# Side-chain swaps in a minibinder against Selenomonas FlgN

The target was the FlgN protein from Selenomonas.

Target sequence: MDEAVRLLREQVLLSNQCLEKIKALKEVLQAENKGANIVAAVQSLEPALLEIAKLEKKKRDFLQKQSAKDMRTFISQMPPSEAWEILVHLFHRAQEFEQSLHREIIAATLLLEQGKKYVDYNINIMTRTMASNIYTQEAAESESQRGIKMFDSSV

Starting binder: SKFWFALFRLLRRIIIYFSDRGLVKLVRLVLRVYRKMKEEFLEENGEPDEEFAELFEELEEEEEYYENDPDVEEEIEDAEEEYGIDDEE

Here is the predicted structure of the unmutated complex.
């Protein structure tokens, strides 16, 4: 009981911290920015993802001891109580943060690819050796960002 | 450089994040981004030094794991069509 509450509270905390860092990275990637600002944002985000991975291991170990395949199953096996209501609330909050985190990580991943092209493009303009122009790259990158979705609804 | 190394380390963490959650299609999307960025890295910097080579070896293990599924190519092509990835690549 106390362990499940601690795990879910930690999940909410780490997910929120990771969301803040990924949103900061997205802002840096979309601004007229220098590589140093991008490196700092990436280096801030990496440990947050590592902490989430460590938490996932703790959750798997806990669930194995409880003979449950996932947290939803563990909570559904409990009788209704004040403790059960606390866990349901925490689980719902953790799910909301996780859904937001999935969307933001995907968006940031695509921006990383796009930001790299933007840096290379600017270097080529300075050397005046660019074969293509800005219109083609901007249109393609805008469509890619705008069209991103989960691969399908059943993922 | 520090810039590239930080980016590839982040991609590795994102792959682990989605892999831990069983989101295979998203892992494959991130691996596609990794491959494109690695190609750009090699064009700019040539052969990787030891620390990049070790990192790329770790990422290659993930590629091999996720390429054992016979449906992998179809899923990647579907994702590319859906997102409208440009043909400059």
């Amino acid at each position: 009981m106390d362990e499940a509450v601690r795990l879910l509270r930690e999940q909410v905390l780490l997910s929120n911290q990771c969301l803040e860092k990924i949103k900061a990275l997205k802002e840096v990637l979309q601004a007229e920015n220098k590589g140093a600002n991008i490196v700092a944002a990436v280096q801030s985000l990496e440990p947050a993802l590592l902490e989430i991975a460590k938490l996932e291991k703790k959750k798997r170990d806990f669930l194995q001891k409880q003979s449950a395949k996932d947290m939803r199953t563990f909570i559904s096996q409990m009788p209704p109580s004040e403790a059960w209501e606390i866990l349901v609330h925490l689980f719902h909050r953790a799910q909301e943060f996780e859904q937001s985190l999935h969307r933001e990580i995907i968006a940031a991943t695509l921006l990383l690819e796009q930001g790299k092209k933007y840096v290379d493009y600017n270097i080529n303009i300075m050397t005046r050796t660019m074969a293509s122009n800005i219109y083609t790259q901007e249109a393609a990158e805008s469509e890619s960002q705008r069209g991103i979705k989960m691969f399908d609804s059943s993922v | 450089s520090k810039f590239w190394f930080a980016l590839f380390r982040l991609l590795r963490r994102i792959i682990i994040y989605f892999s831990d959650r069983g989101l295979v299609k998203l892992v494959r999307l991130v691996l596609r981004v990794y491959r494109k960025m690695k190609e750009e890295f090699l064009e700019e910097n040539g052969e990787p030094d030891e620390e990049f080579a070790e990192l790329f070896e770790e990422l290659e293990e993930e590629e091999e794991y996720y390429e054992n599924d016979p449906d992998v190519e179809e899923e990647i092509e579907d994702a590319e069509e859906e997102y409208g990835i440009d043909d400059e690549e």

All structures and binding effects here were computed rather than measured, so they could be mistaken.

## p.Leu7Ser and p.Ile85Leu

Binder Leu7, in helix 1, grazed target Val42 and Leu112, while loop residue Ile85 had no lasting contact. Carrying both swaps, the binder formed a stronger predicted interaction than the starting design and became the current lead. Ser7 packed against target Leu112 and Leu85 reached Ile106. The pose shifted, bringing binder Phe3 onto target Leu112 and Ala6 onto Val42. A smaller residue at 7 may have let the helix settle, though neither swap was isolated.

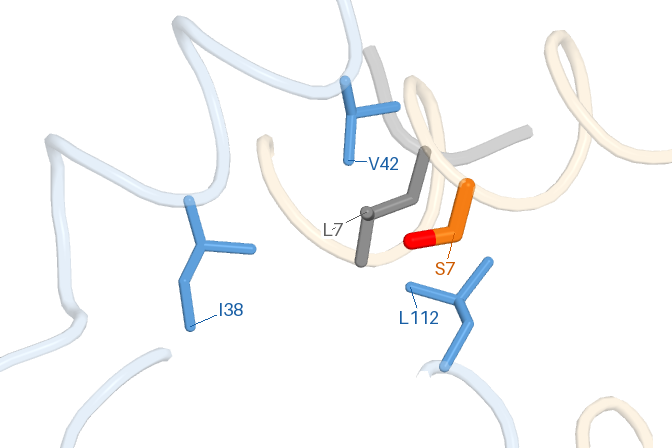
p.Leu7Ser near target Ile38, Val42 and Leu112, with the old side chain gray, the new one orange and target residues blue. Each close-up shows one of several predicted models, with close polar atoms joined by dashes; the text goes by what most predictions agree on, which may be fewer bonds.

## p.Leu11Lys, p.Arg21Asn and p.Glu44Met

In helix 1, binder Leu11 brushed target Thr109 and Leu112, and Arg21 formed salt bridges with Glu56 and Glu98. Binder Glu44 had no steady partner. These swaps greatly loosened the predicted grip. No reliable pose emerged, perhaps because asparagine could not replace the salt bridges, or because lysine brought charge beside a leucine.

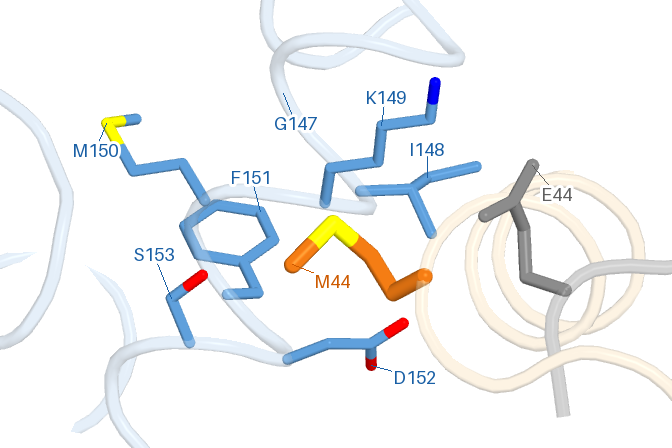
p.Glu44Met overlaid on the earlier pose, near target Ile148, Met150 and Phe151.

## p.Ile14Asp, p.Phe18Tyr and p.Arg21Phe

Binder Ile14 and Phe18 both rested on target Ile105, Phe18 also met His102 and Ile106, and Arg21 paired with the two glutamates. With these swaps, the binder was predicted to grip far worse. Its placement became uncertain. Burying aspartate against isoleucine was probably costly, as was losing the arginine's charge.

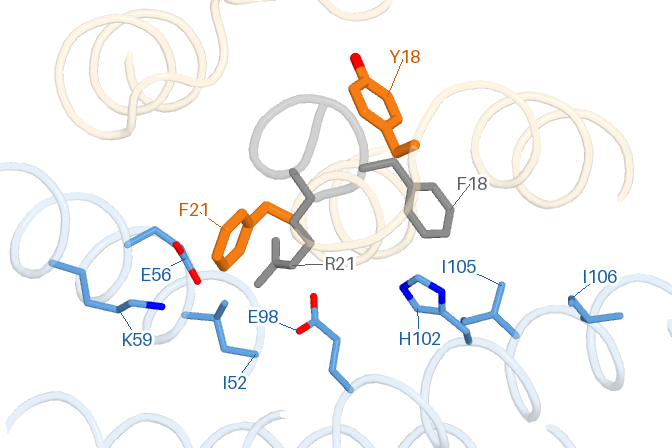
p.Arg21Phe and p.Phe18Tyr near target Glu56, Glu98, His102 and Ile105.

## p.Arg13Lys and p.Tyr83Arg

Binder Arg13 lay across target Glu46, Leu49 and Leu50, while Tyr83, in helix 4, skimmed His102 and Arg103. The swaps rendered the modelled binder much less sticky. It adopted a different pose, with Lys13 on target Leu112 and Arg83 lacking a steady partner. Lysine kept the charge but may have lacked arginine's broad packing surface.

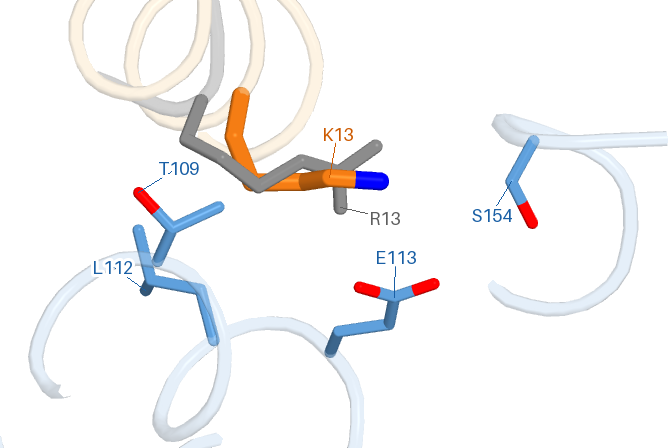
p.Arg13Lys near target Thr109, Leu112 and Glu113, with the old binder overlaid on the new pose.

## p.Lys2Phe and p.Met37Phe

Binder Lys2 touched target Val39, and Met37, in helix 2, touched Glu113. The computed verdict on this pair was unfavorable. Phe2 kept the Val39 contact, and Phe37 spread across target Leu112, Glu113 and Lys116. The added contacts did not explain the decline.

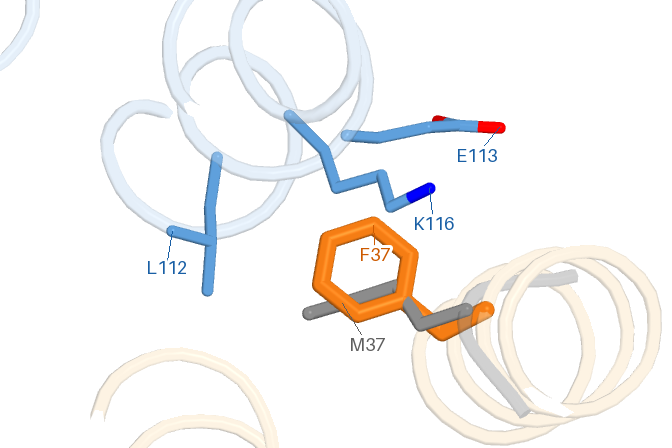
p.Met37Phe beside target Leu112, Glu113 and Lys116.

## p.Glu44Ala and p.Leu85Ile

Binder Glu44 had no steady partner, and Leu85 sat on target Ile106. Carrying these swaps, the binder roughly matched the current lead in predicted strength, and the lead stayed. Ala44 made no lasting contact, while Ile85 moved to target Leu110. The loop apparently accepted either hydrophobic residue.

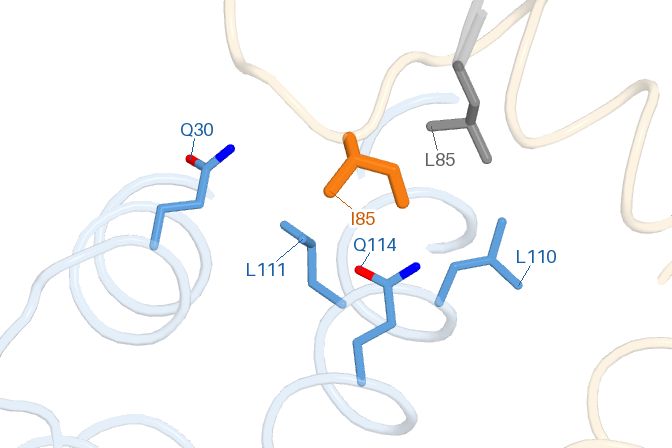
p.Leu85Ile near target Leu110 and Leu111, with the old binder overlaid on the new pose.

## p.Leu10Ile and p.Arg21Leu

Binder Leu10 packed against target Val42 and Leu45, and Arg21 bridged Glu56 and Glu98. The swaps loosened the modelled grip. Ile10 kept both partners, while Leu21 still touched target Glu56 but could form no salt bridge. The pose shifted, and binder Arg13 left target Leu49. Lost charge pairing was a plausible cause, though isoleucine's branching may also have mattered.

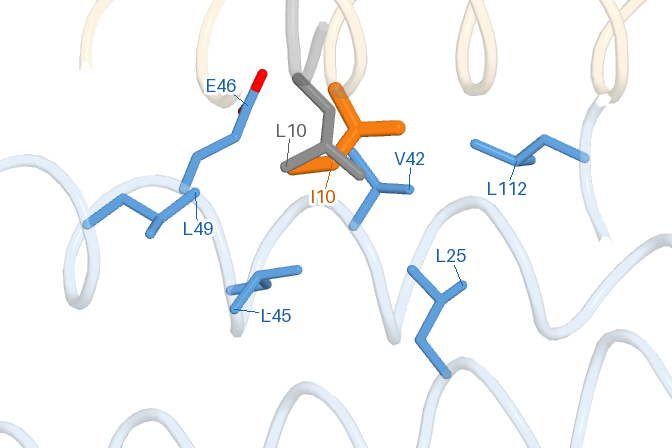
p.Leu10Ile among target Val42, Leu45 and Leu49.

## p.Lys2Tyr and p.Asp20Leu

At opposite ends of helix 1, binder Lys2 met target Val39, and Asp20 grazed Ala53 and Arg60. With these swaps, the binder was expected to grip far worse. No dependable pose remained, and such light original contacts offered little explanation.

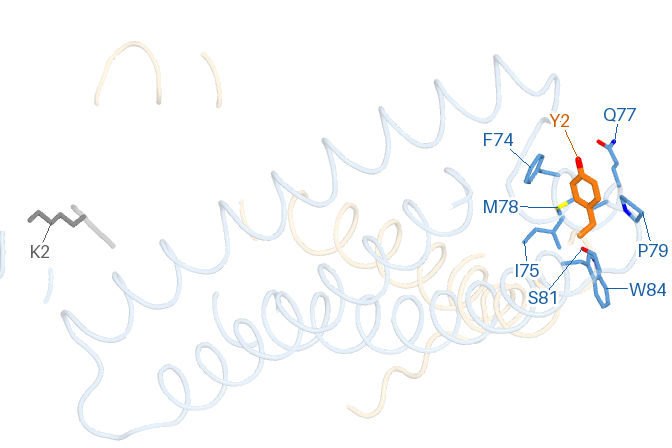
p.Lys2Tyr overlaid on the earlier pose, with target Phe74, Met78 and Trp84 drawn.

## p.Ala6Thr, p.Val33Ser and p.Glu40Leu

Binder Ala6 sat against target Val42. In helix 2, Val33 covered target Thr109 and Glu113, and Glu40 brushed Lys117. The trio rendered the binder much less sticky in the prediction. It found no convincing pose. Threonine may have crowded a tight spot, while serine offered less nonpolar surface than valine.

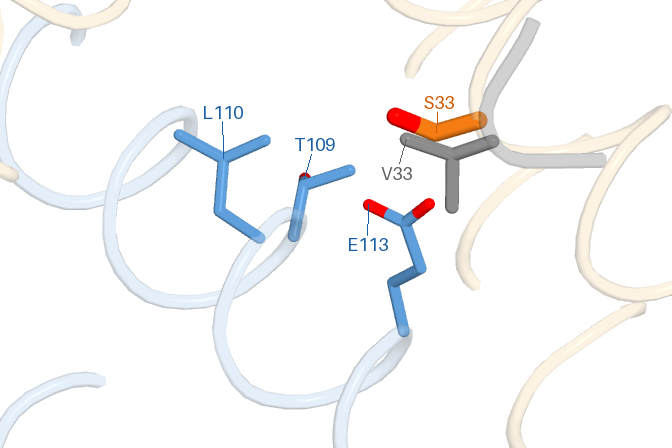
p.Val33Ser overlaid on the earlier pose, near target Thr109, Leu110 and Glu113.

## p.Ser1Thr, p.Arg9Glu and p.Arg13Lys

Binder Ser1 had no steady contact, Arg9 formed a salt bridge with target Glu46, and Arg13 lay over Glu46, Leu49 and Leu50. The computed call was strongly unfavorable. The binder could not be placed reliably. Glu9 would have faced a like charge, probably turning attraction into repulsion.

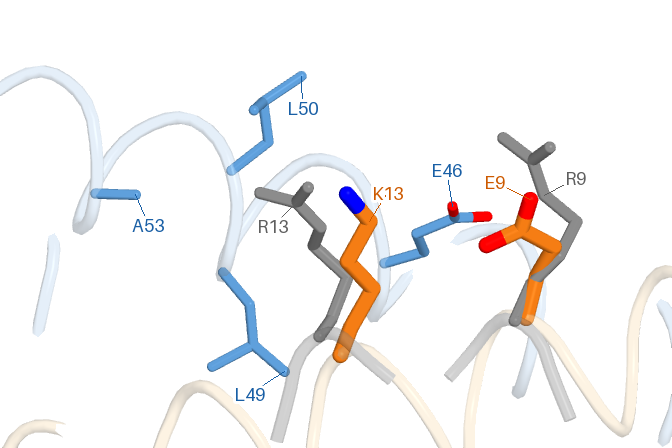
p.Arg13Lys and p.Arg9Glu overlaid on the earlier pose, near target Glu46, Leu49 and Leu50.

## p.Ser1Asp and p.Tyr17Phe

Binder Ser1 lacked a partner, whereas Tyr17 nestled among target Leu49, Ile52, Leu101, His102 and Ile105, hydrogen bonding to His102. Carrying these swaps, the binder formed a far weaker predicted interaction than the current lead. Asp1 made no steady contact, and Phe17 kept the packing without the hydrogen bond. Binder Val30 also left target Thr109. These modest changes did not clearly account for so large a drop.

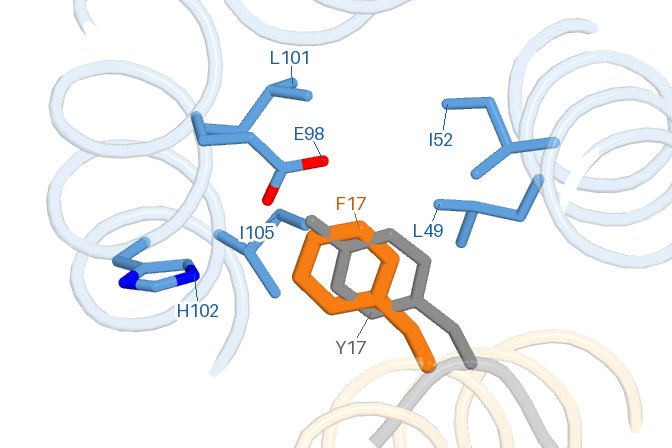
p.Tyr17Phe among target Leu49, Ile52, Leu101, His102 and Ile105.

## p.Lys2Ala, p.Lys36Arg and p.Glu40Ala

Binder Lys2 touched target Val39, Lys36 formed a salt bridge with Glu113, and Glu40 skimmed Lys117. The swaps left the predicted grip about as it was and were not kept. In a shifted pose, Ala2 still met target Val39 and Ala40 had no steady partner. Arg36 preserved the bridge, although near target Arg146, suggesting that either positive residue could serve.

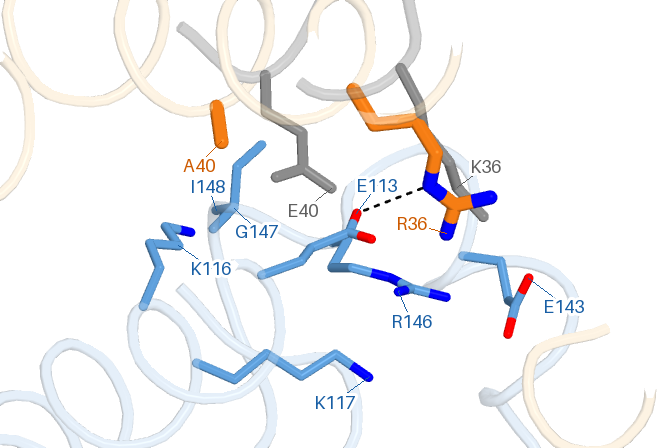
p.Lys36Arg and p.Glu40Ala near target Glu113, Lys117 and Arg146.

## p.Lys2Asn, p.Tyr17Phe and p.Leu26Trp

Binder Lys2 met target Val39, Tyr17 filled its pocket and hydrogen bonded to His102, and Leu26, in helix 2, rested on Ile106. With these swaps, the binder was predicted to grip better and became the current lead. Asn2 only grazed target Val39, Phe17 kept the pocket contacts, and Trp26 packed against Ile106. The pose shifted, bringing binder Asp20 against target Glu56. Tryptophan's larger surface may have helped, but it was not isolated. Since Phe17 had also appeared in a much poorer step, its effect seemed to depend on the accompanying swaps.

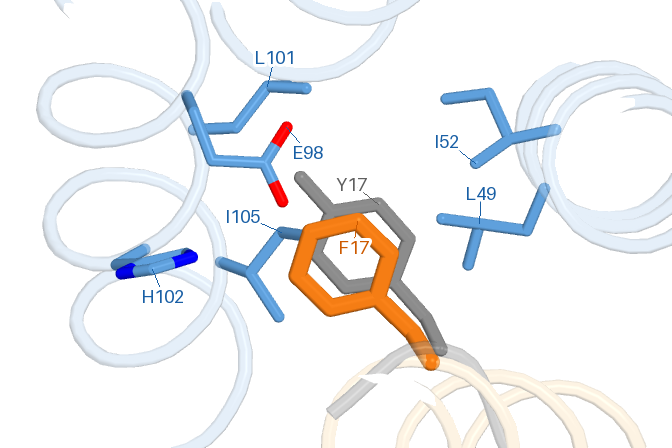
p.Tyr17Phe near target Leu49, His102 and Ile105, with the old binder overlaid on the new pose.

## p.Arg21Tyr, p.Ile76Ser and p.Leu85Phe

Binder Arg21 still bridged target Glu56 and Glu98, while Ile76, in helix 4, and Leu85 had no lasting contact. The swaps rendered the modelled binder far less sticky. No trustworthy pose emerged. Losing the bridges again seemed a likely cause, though Ser76 might also have disturbed the binder's fold.

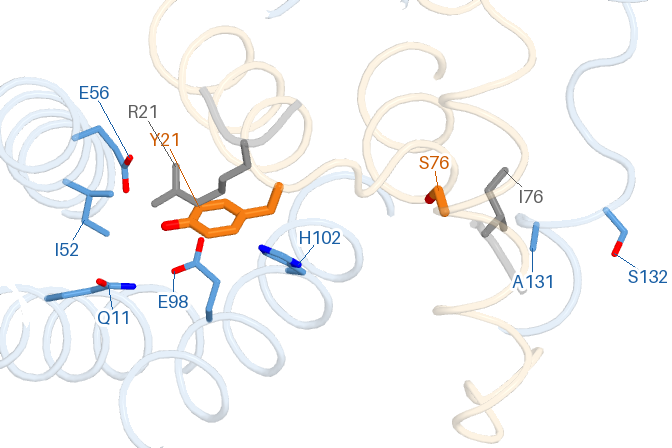
p.Arg21Tyr and p.Ile76Ser overlaid on the earlier pose, with target Glu56, Glu98 and His102 drawn.

## p.Ile14His, p.Trp26Leu and p.Met37His

Binder Ile14, Trp26 and Met37 lay against target Ile105, Ile106 and Glu113, respectively. The predicted effect was strongly unfavorable. The pose became uncertain. Leu26 had been tolerated earlier, so suspicion fell on the histidines, especially the polar ring facing target Ile105.

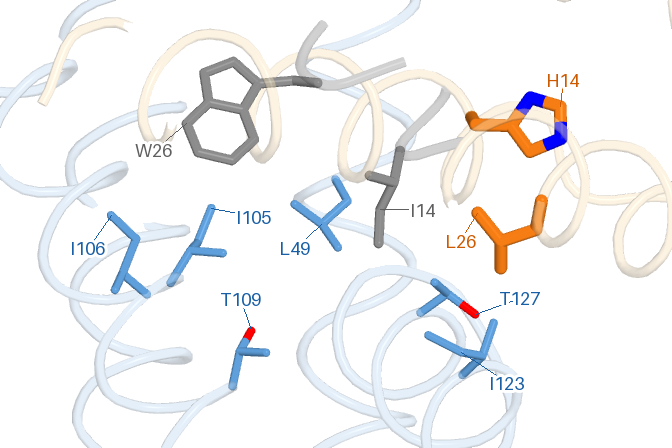
p.Ile14His and p.Trp26Leu near target Ile105, Ile106 and Thr109.

## What the predictions favored

The best design carried p.Lys2Asn, p.Leu7Ser, p.Tyr17Phe, p.Leu26Trp and p.Ile85Leu, and was predicted to bind better than the start.

Final binder: SNFWFASFRLLRRIIIFFSDRGLVKWVRLVLRVYRKMKEEFLEENGEPDEEFAELFEELEEEEEYYENDPDVEEEIEDAEEEYGLDDEE

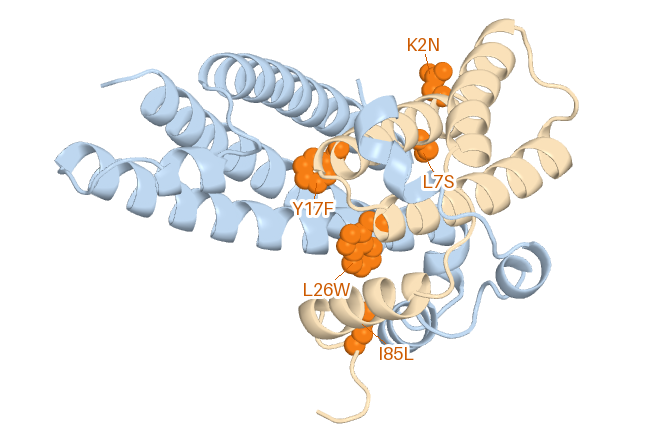
The final complex, with the target pale blue, the binder pale orange and the changed side chains as orange spheres.

The predictions favored a hydrophobic center: binder Leu10 on target Val42 and Leu45, Ile14 and Phe18 on Ile105, and an aromatic ring at 17 between Leu49 and His102. Helix 2 extended it with Trp26 on target Ile106 and valines 30 and 33 on Thr109. Small residues at binder positions 6 and 7 seemed to suit target Val42 and Leu112.

Around that center, the models favored positive charge facing target glutamates: binder Arg9 at Glu46, Arg21 at Glu56 and Glu98, and lysine or arginine at 36 near Glu113. Every variant that replaced binder Arg9, Arg13 or Arg21, put a polar residue at 14 or 33, or placed an aromatic at 2 fared worse. Because swaps always came in groups, those were patterns to avoid rather than proven individual effects.